Designing an antibody against a Plasmodium IDEAL domain-containing protein

The site on this Plasmodium IDEAL domain-containing protein poses a mixed chemical problem. Its helices present aromatic rings among positive and negative charges, and a neighbouring loop offers backbone and polar groups. An antibody must cover the greasy parts without leaving the polar ones short of partners. All structures and binding outcomes here come from computer prediction, and none from experiment.

Target: MLEINGNEDSSLNEKNTDGRAFFRNARSRLTYEQFNQFLSNIKKLNNHQQKREETLKKAQAIFGEANSDLYEEFKVLISKHS

Starting antibody Fv: VH: DVQLQESGPSLVKPSQTLSLTCSVTGDSITSNNWSWIRKFPGNRLEYMGYVYFDGDTYYNPSLKSRISITRDTSKNQYYLDLNSVTTEDTATYYCANGLFEYWGQGTLVTVSA VL: DIVLTQSPATLSVTPGNSVSLSCRASQSVSNSLHWYQQKSHESPRLLIKAASTRASGIPSRFSGSGSGTDFTLSINSVETEDFGMYFCQQLKTELPTFGGGTKLEIK

Modelled complex:
């Protein structure tokens, strides 16, 4: 599961360290709305309300062409945590 | 479902600090971004600021010397502190999530001597 | 800051008639423009997200259009429960902003 919780909740483990760096980068790159939409997308995956393939499809739409490198990073991240 | 509820005093004296609590149920406050909004008499809405899922904050520049938004993850609550209030801070205060899909019912705070 | 200017400030309508409410942004917000209804003594309710998509549970008589800087909320065949305040909101920038509102009232 991808961690979307902040630093305050972490009993850190190695699986979640890559996720934090990614989410911090995504927050700096995306608009306010895009980032909040992305968080909602991840939350559905973590709650088992959405499959991984749909999560990737929605993330690609949210990131758009302008953030395609960020989308590729997300694809790598999500594949490591399957 | 996600529910938000504001609580705090309805009357605050000028120069004091206005302190409000938003209690969240149905979601973890570390899994979303959370906002404070106020509506003045005359129906003008003002976005005050938010706390990110990781604890960072963003404040409306018009308020940033006076505002603090904090949270307590163990209580699943987040807070508004607005310092040095004047009668111009009289408003209905709302809490909401980052995409404004869920709102609290609002609490009227009157600043009066 | 992105300023959202709503017009008219007040709109009087007889139930059954249709109306259009305007929101103009000071700079492009692409489609990151949302519409809210707020009735007396209630919290805001999301009507339209992303300029044109109705939120869940919103009747089909509500529709939104526009992109960039000029946006319209349309209410076809206004019903008595529709009277109240309507706000537009942009979520493009880190400081979300609201329009000044349009009051929809019975004529």
């Amino acid at each position: 599961m991808l961690e979307i919780n902040g630093n305050e909740d972490s009993s850190l483990n190695e699986k979640n360290t890559d996720g934090r760096a990614f989410f911090r980068n995504a927050r700096s790159r995306l608009t306010y709305e895009q980032f909040n939409q992305f968080l909602s997308n991840i939350k559905k995956l973590n709650n088992h309300q959405q499959k991984r393939e749909e999560t990737l499809k929605k993330a690609q739409a949210i990131f758009g062409e302008a953030n395609s490198d960020l989308y590729e990073e997300f694809k790598v991240l999500i594949s490591k945590h399957s | 479902d996600v529910q938000l509820q504001e609580s705090g005093p309805s009357l605050v004296k000028p120069s004091q600090t206005l302190s409000l609590t938003c209690s969240v149920t149905g979601d973890s406050i570390t899994s979303n971004n959370w906002s404070w909004i106020r509506k003045f008499p005359g129906n003008r809405l003002e976005y005050m600021g938010y706390v990110y899922f990781d604890g960072d904050t963003y404040y409306n520049p018009s308020l940033k010397s006076r505002i603090s938004i904090t949270r307590d993850t163990s209580k699943n609550q987040y807070y508004l502190d607005l310092n040095s209030v004047t009668t111009e801070d009289t408003a209905t205060y709302y809490c909401a999530n980052g995409l404004f899909e869920y709102w609290g019912q609002g609490t009227l705070v009157t600043v009066s001597a | 800051d992105i300023v959202l200017t709503q017009s008219p400030a007040t709109l009087s309508v007889t139930p059954g008639n249709s109306v259009s409410l305007s929101c103009r942004a000071s700079q492009s917000v692409s489609n990151s423009l949302h519409w809210y209804q707020q009735k007396s003594h209630e919290s805001p309710r999301l009507l339209i997200k992303a300029a044109s998509t109705r939120a869940s549970g919103i009747p089909s008589r509500f529709s939104g259009s526009g992109s960039g800087t000029d946006f319209t909320l349309s209410i076809n065949s206004v019903e008595t429960e529709d009277f109240g305040m309507y706000f537009c909101q942009q979520l493009k920038t880190e400081l979300p902003t609201f329009g000044g509102g349009t009051k929809l009232e019975i004529k």

Residues are numbered sequentially along each chain, without an antibody numbering scheme. In the starting model, heavy-chain Phe53 lies among hydrophobic target residues, heavy-chain aspartates pair with target Arg27 and Lys43, and the two chains meet around target Tyr32 and Glu33. Each design is made from the best design so far and compared with it.

1. Heavy-chain L99Y with light-chain S32V is predicted to impair binding severely. Heavy-chain Leu99, in CDR-H3, rests against target Glu33, Asn36 and Gln37, while light-chain Ser32 hydrogen-bonds to Glu33. Valine cannot make that bond and tyrosine needs more room, so either could be responsible. The model finds no reliable placement for this variant, and both substitutions are dropped.

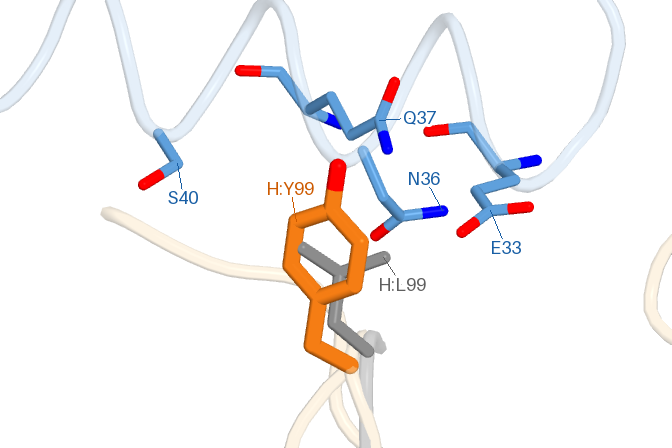
Heavy-chain L99Y, laid onto the earlier pose near target Glu33, Asn36, Gln37 and Ser40, with the old side chain gray, the new one orange and target residues blue. In every panel, a dashed line is a polar contact in that particular model; the text goes by what most predictions agree on, which may be fewer bonds.

2. Light-chain L91V scores below the starting design. Leu91, in CDR-L3, touches target Tyr32 and Glu33 and shares a backbone hydrogen bond with Glu33. The shorter valine may fill this space less well here, but the variant's pose is too uncertain to tell. Leucine stays.

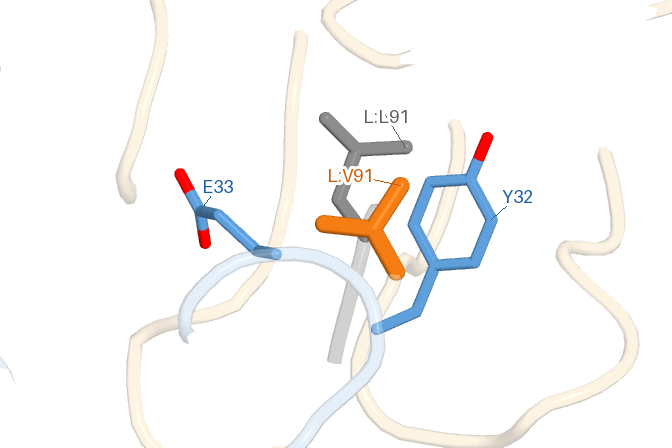
Light-chain L91V beside target Tyr32 and Glu33.

3. Heavy-chain S31T is predicted to be harmless, with no real gain. Ser31, in CDR-H1, contacts target Ile4 and hydrogen-bonds to Asn5. Threonine keeps the Ile4 contact and loses the bond, which suggests that this bond matters little. The substitution is not adopted.

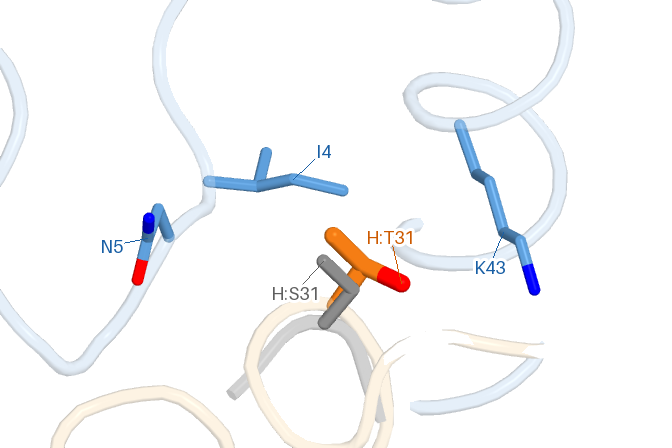
Heavy-chain S31T near target Ile4, Asn5 and Lys43.

4. Heavy-chain Y52F leaves predicted binding about the same. Tyr52, in CDR-H2, lies against target Arg27, and phenylalanine does likewise while also reaching Phe35. The hydroxyl seems dispensable as long as the ring remains. The starting design is retained.

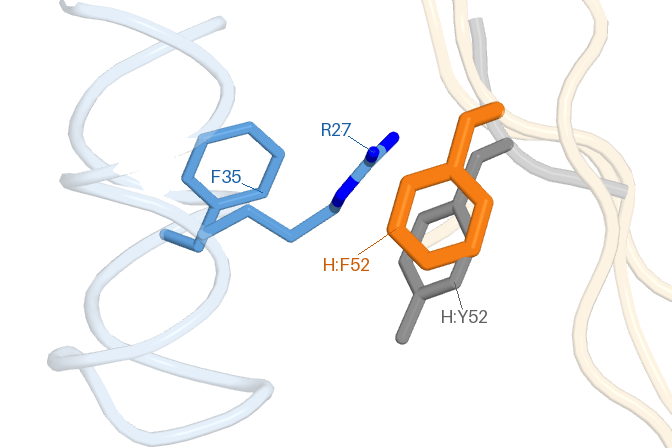
Heavy-chain Y52F with target Arg27 and Phe35.

5. Heavy-chain S31T and F53Y with light-chain L91V are predicted to improve binding. In CDR-H2, Tyr53 keeps phenylalanine's contacts with target Ile4, Gly6, Phe23 and Phe35, trades Leu39 for Asn5, and hydrogen-bonds to the Arg24 backbone. Heavy-chain Thr31 now bonds to target Lys43 instead of Asn5, while light-chain Val91 retains only its contact against Glu33. Nearby, heavy-chain Asn33 and Tyr52 gain contact with target Tyr32 as Gly98 and Phe100 lose it. Since neither S31T nor L91V helps alone, a ring that also bonds to backbone is an attractive explanation, but F53Y is not isolated. All three substitutions are carried forward.

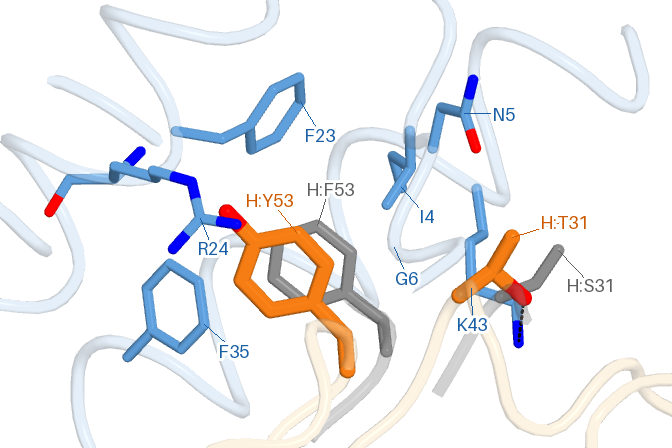
Heavy-chain F53Y and S31T among target Ile4, Asn5, Gly6, Phe23, Arg24, Phe35 and Lys43.

6. Heavy-chain Y52D, D54Y and L99F make predicted binding much weaker. Before the change, Tyr52 contacts target Arg27, Tyr32 and Phe35, Asp54 forms salt bridges with Arg24 and Arg27, and Leu99 touches Asn36 and Gln37. Removing a ring, moving a charge and enlarging the leucine could each disturb the fit. No dependable pose emerges to separate these effects, and the set is discarded.

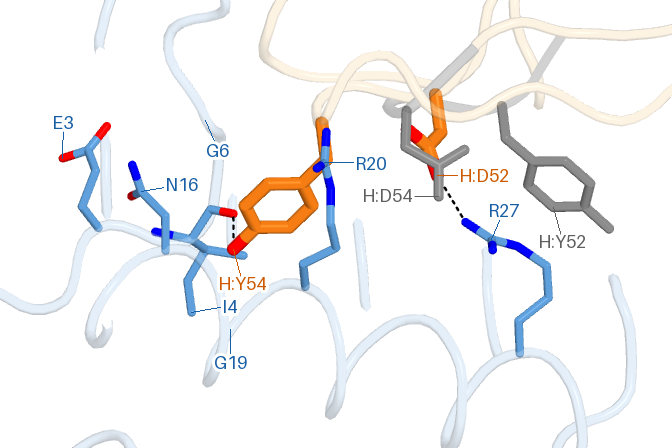
Heavy-chain D54Y and Y52D with target Glu3, Ile4, Gly6, Asn16, Gly19, Arg20 and Arg27.

7. Heavy-chain G55R scores far below the best design so far. Gly55 has no consistent target contact, and the variant cannot be placed with confidence, so contacts do not explain the loss. Glycine may allow a turn that CDR-H2 needs, or the new positive charge may clash with the target's arginines. Glycine is kept.

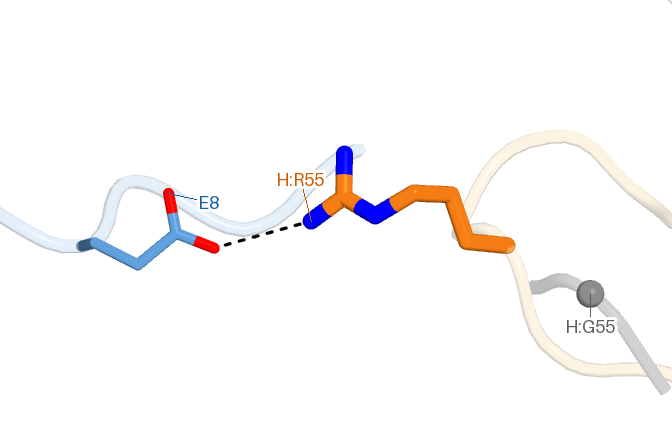
Heavy-chain G55R near target Glu8.

8. Heavy-chain D27N, Y50R and L99R are predicted to be very harmful. The antibody adopts a different pose, in which Asn27 has no lasting partner to replace the salt bridge to target Lys43. Position 50 moves from target Tyr32 to Ser28, and position 99 from Asn36 and Gln37 to Arg29 and Thr31. All three substitutions make the antibody more positive, plausibly a poor match for a site rich in basic residues. None is kept.

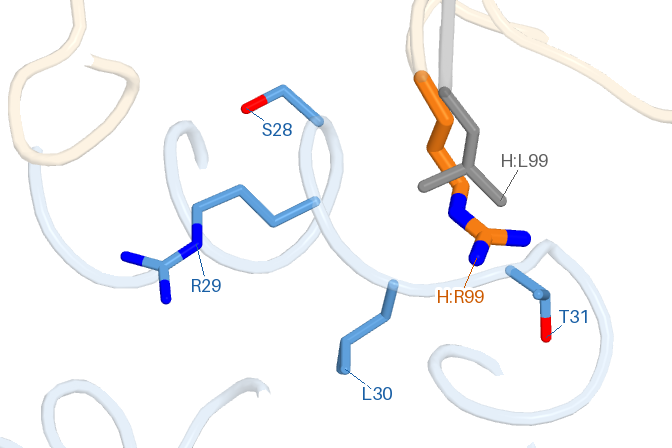
Heavy-chain L99R, with the old binder laid onto the new pose, near target Ser28, Arg29, Leu30 and Thr31.

9. Heavy-chain Y50M is greatly inferior by the score. Tyr50, in CDR-H2, sits against target Tyr32, and the methionine variant has no well-defined pose. A flexible side chain probably cannot replace the flat surface of a ring here. Tyrosine stays.

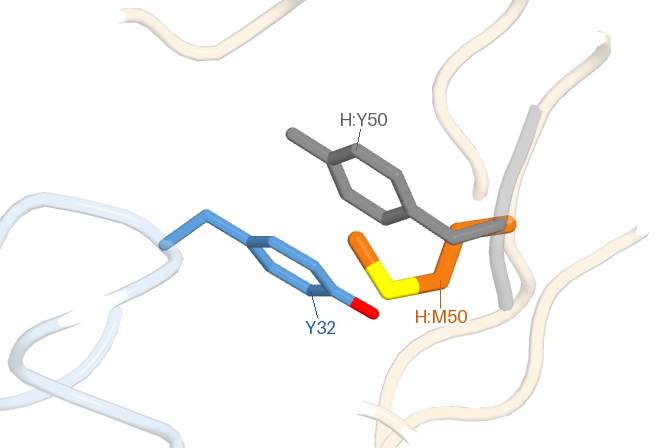
Heavy-chain Y50M, laid onto the earlier pose beside target Tyr32.

10. Heavy-chain Y50H with light-chain N31G scores above the best design so far. Histidine preserves a ring against target Tyr32 and adds a hydrogen bond to it. In CDR-L1, Gly31 just grazes target Glu33, where asparagine had no stable contact. The gain could come from the new bond or from a more adaptable light-chain loop. Both substitutions are carried forward.

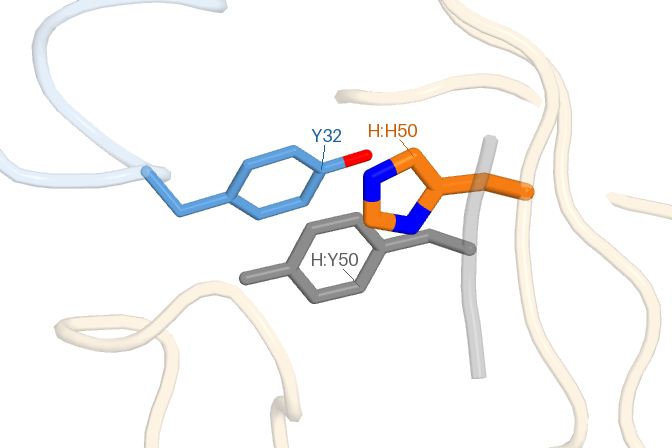
Heavy-chain Y50H beside target Tyr32.

11. Heavy-chain Y52F and G98N are predicted to impair binding. Phe52 keeps the contacts with target Arg27 and Tyr32. In CDR-H3, Gly98 only brushes target Tyr32 and Asn36, whereas Asn98 presses against Asn36 and hydrogen-bonds to it. Light-chain Glu94 gains contact with Tyr32, but heavy-chain Leu99 loses Gln37. Y52F is neutral in design 4, so suspicion falls on G98N, which may distort the loop despite its new bond. The pair is dropped.

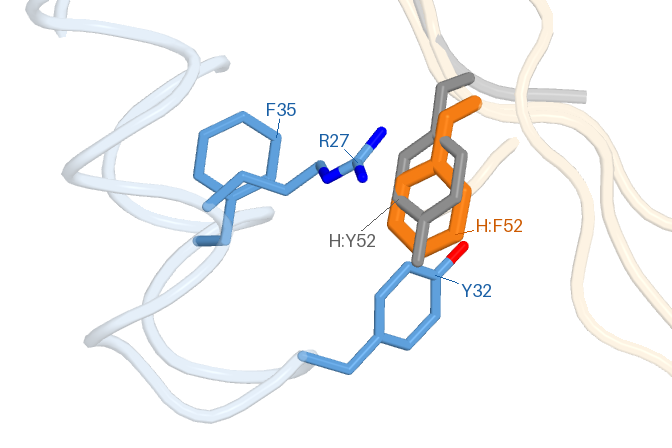
Heavy-chain Y52F with target Arg27, Tyr32 and Phe35.

12. With heavy-chain N32E and D54Y, predicted binding is far weaker. Glu32, in CDR-H1, turns a glancing contact with target Lys43 into a salt bridge. Tyr54 reaches target Asn7 and hydrogen-bonds to Arg27, but gives up aspartate's salt bridge to Arg24. Heavy-chain Asp56 also loses its bridge to Arg27, and Tyr52 leaves target Tyr32. The new contacts apparently cannot repay the disruption around the arginines, and neither substitution is adopted.

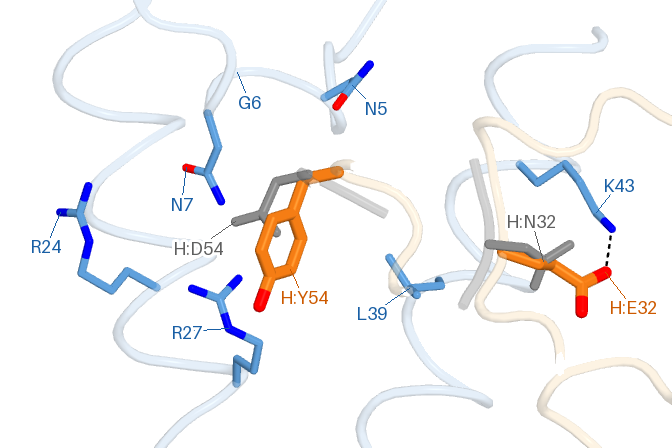
Heavy-chain D54Y and N32E among target Asn5, Gly6, Asn7, Arg24, Arg27, Leu39 and Lys43.

13. Heavy-chain D27Q, N33Y and Y52V score far below the best design so far. The original residues provide the salt bridge to target Lys43, a hydrogen bond to Asn36, and ring contacts with Arg27 and Tyr32, respectively. The variant settles into another pose, with Tyr33 against target Glu14, Arg24 and Arg27, while Gln27 and Val52 hardly engage. Losing several anchors at once probably explains the move. The set is rejected.

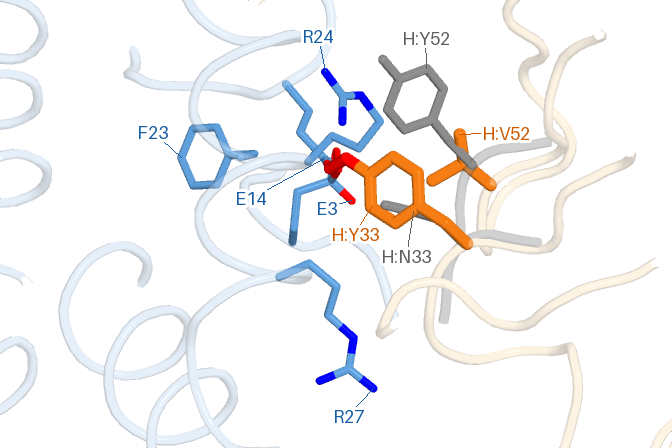
Heavy-chain N33Y and Y52V, with the old binder laid onto the new pose, near target Glu3, Glu14, Phe23, Arg24 and Arg27.

14. Heavy-chain F100N is predicted to be helpful. In the current model, Phe100 of CDR-H3 touches target Tyr32, while asparagine makes no persistent target contact. The contacts do not account for the gain, although removing bulk might let neighbouring residues settle better. This substitution is carried forward.

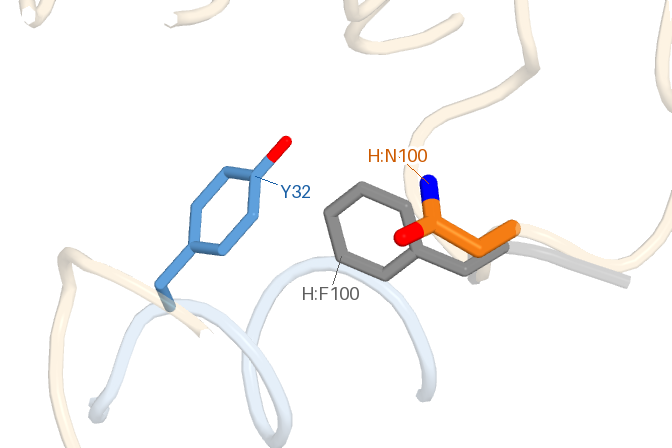
Heavy-chain F100N near target Tyr32.

15. Heavy-chain T30I, N33H and G98I are predicted to weaken binding sharply. Thr30 lies along target Gly6 and Asn7, bonding backbone to backbone with Gly6. Heavy-chain Asn33 touches target Tyr32 and Phe35, and both it and the Gly98 backbone hydrogen-bond to Asn36. Larger residues may crowd these close approaches, though the model offers no trustworthy pose to show it. All three are dropped.

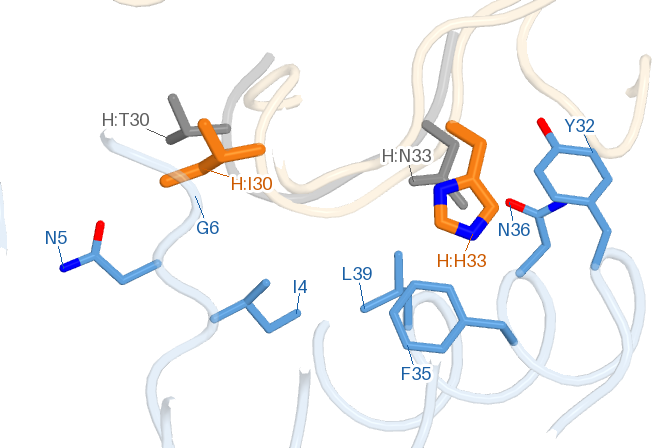
Heavy-chain N33H and T30I, laid onto the earlier pose near target Ile4, Asn5, Gly6, Tyr32, Phe35, Asn36 and Leu39.

16. Heavy-chain T31S and H50Y, both returns to starting residues, score about level with the best design so far. Tyr50 contacts target Tyr32 just as histidine does, and histidine's earlier hydrogen bond is already absent from the current model. Ser31 loses the bond to target Lys43 and only skims Ile4, while heavy-chain Thr30 and Arg71 lose interactions with Gly6. Neither Thr31 nor His50 appears essential, which cautions against crediting them with the earlier gains. The best design so far stands.

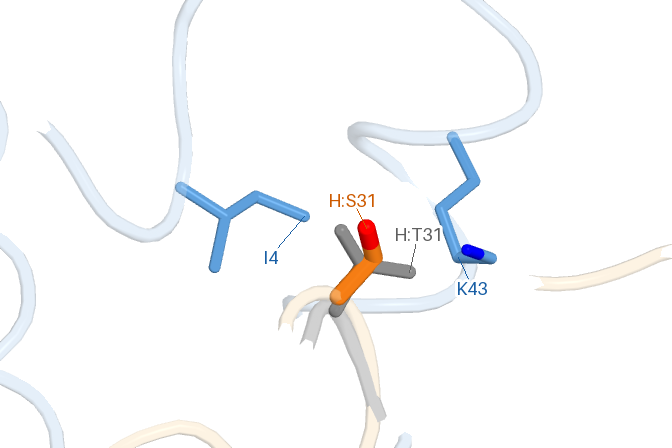
Heavy-chain T31S near target Ile4 and Lys43.

17. Heavy-chain N33W, D56F and G98S are markedly inferior by the score. Tryptophan replaces the compact partner of target Asn36, phenylalanine removes Asp56's salt bridges to Arg24 and Arg27, and serine adds a side chain where the backbone approaches Asn36. Crowding and lost charge pairing are both plausible, but the pose is unresolved. None is kept.

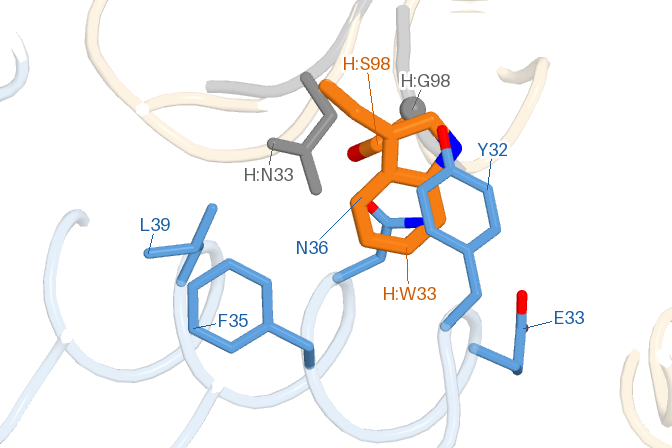
Heavy-chain N33W and G98S, laid onto the earlier pose near target Tyr32, Glu33, Phe35, Asn36 and Leu39.

18. Heavy-chain Y53F, G98N and L99F are predicted to impair binding heavily. Phe53 lacks the hydroxyl that can reach the target Arg24 backbone, and the other substitutions add bulk beside target Asn36 and Gln37. With no credible pose, and with both CDR-H3 substitutions present in earlier losses, the drop cannot be assigned to the hydroxyl alone. The set is discarded.

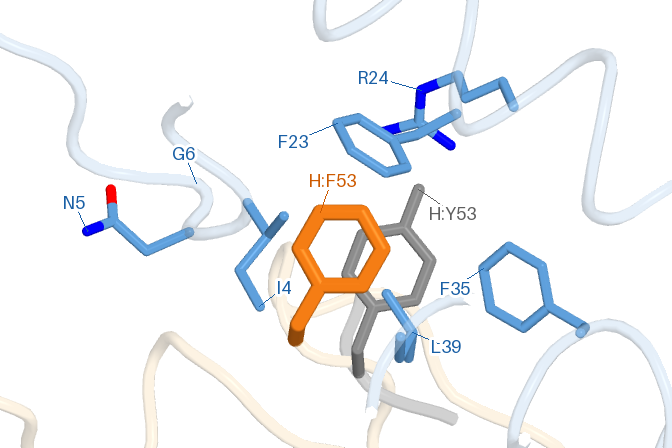
Heavy-chain Y53F among target Ile4, Asn5, Gly6, Phe23, Arg24, Phe35 and Leu39.

The overall best is design 14, which scores far above the start and has a confidently predicted interface. It carries heavy-chain S31T, Y50H, F53Y and F100N, with light-chain N31G and L91V.

Final antibody Fv: VH: DVQLQESGPSLVKPSQTLSLTCSVTGDSITTNNWSWIRKFPGNRLEYMGHVYYDGDTYYNPSLKSRISITRDTSKNQYYLDLNSVTTEDTATYYCANGLNEYWGQGTLVTVSA VL: DIVLTQSPATLSVTPGNSVSLSCRASQSVSGSLHWYQQKSHESPRLLIKAASTRASGIPSRFSGSGSGTDFTLSINSVETEDFGMYFCQQVKTELPTFGGGTKLEIK

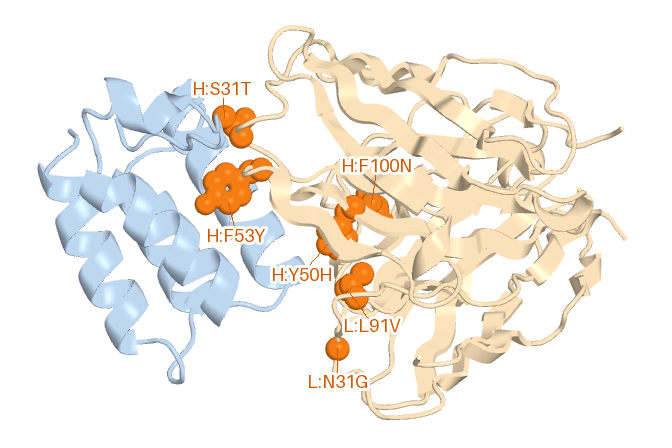
The whole final complex, with the target pale blue, the antibody pale orange and side chains that differ from the start as orange spheres.

For this target, the predictions favor rings on the nonpolar surfaces and acids opposite the basic residues. Heavy-chain Tyr53 covers the patch formed by target Ile4, Phe23 and Phe35 while bonding to the Arg24 backbone. Heavy-chain position 50 takes histidine or tyrosine against target Tyr32, and position 52 takes tyrosine or phenylalanine against Arg27. Heavy-chain Asp54 and Asp56 pair with target Arg24 and Arg27, and Asp27 pairs with Lys43.

Elsewhere the models favor compact residues. In the heavy chain, these are Thr30 and a threonine or serine at 31 along the target loop, Asn33, Gly98 and Leu99 around target Asn36, and asparagine rather than phenylalanine at 100. Light-chain His34 and Val91 meet target Glu33, although the valine succeeds only in combination.

The predictions argue against replacing heavy-chain Gly55 with arginine or the ring at 50 with methionine. Less directly, since the evidence comes from combined substitutions, they discourage removing the aspartates, adding further positive charge, or enlarging heavy-chain positions 33, 98 and 99.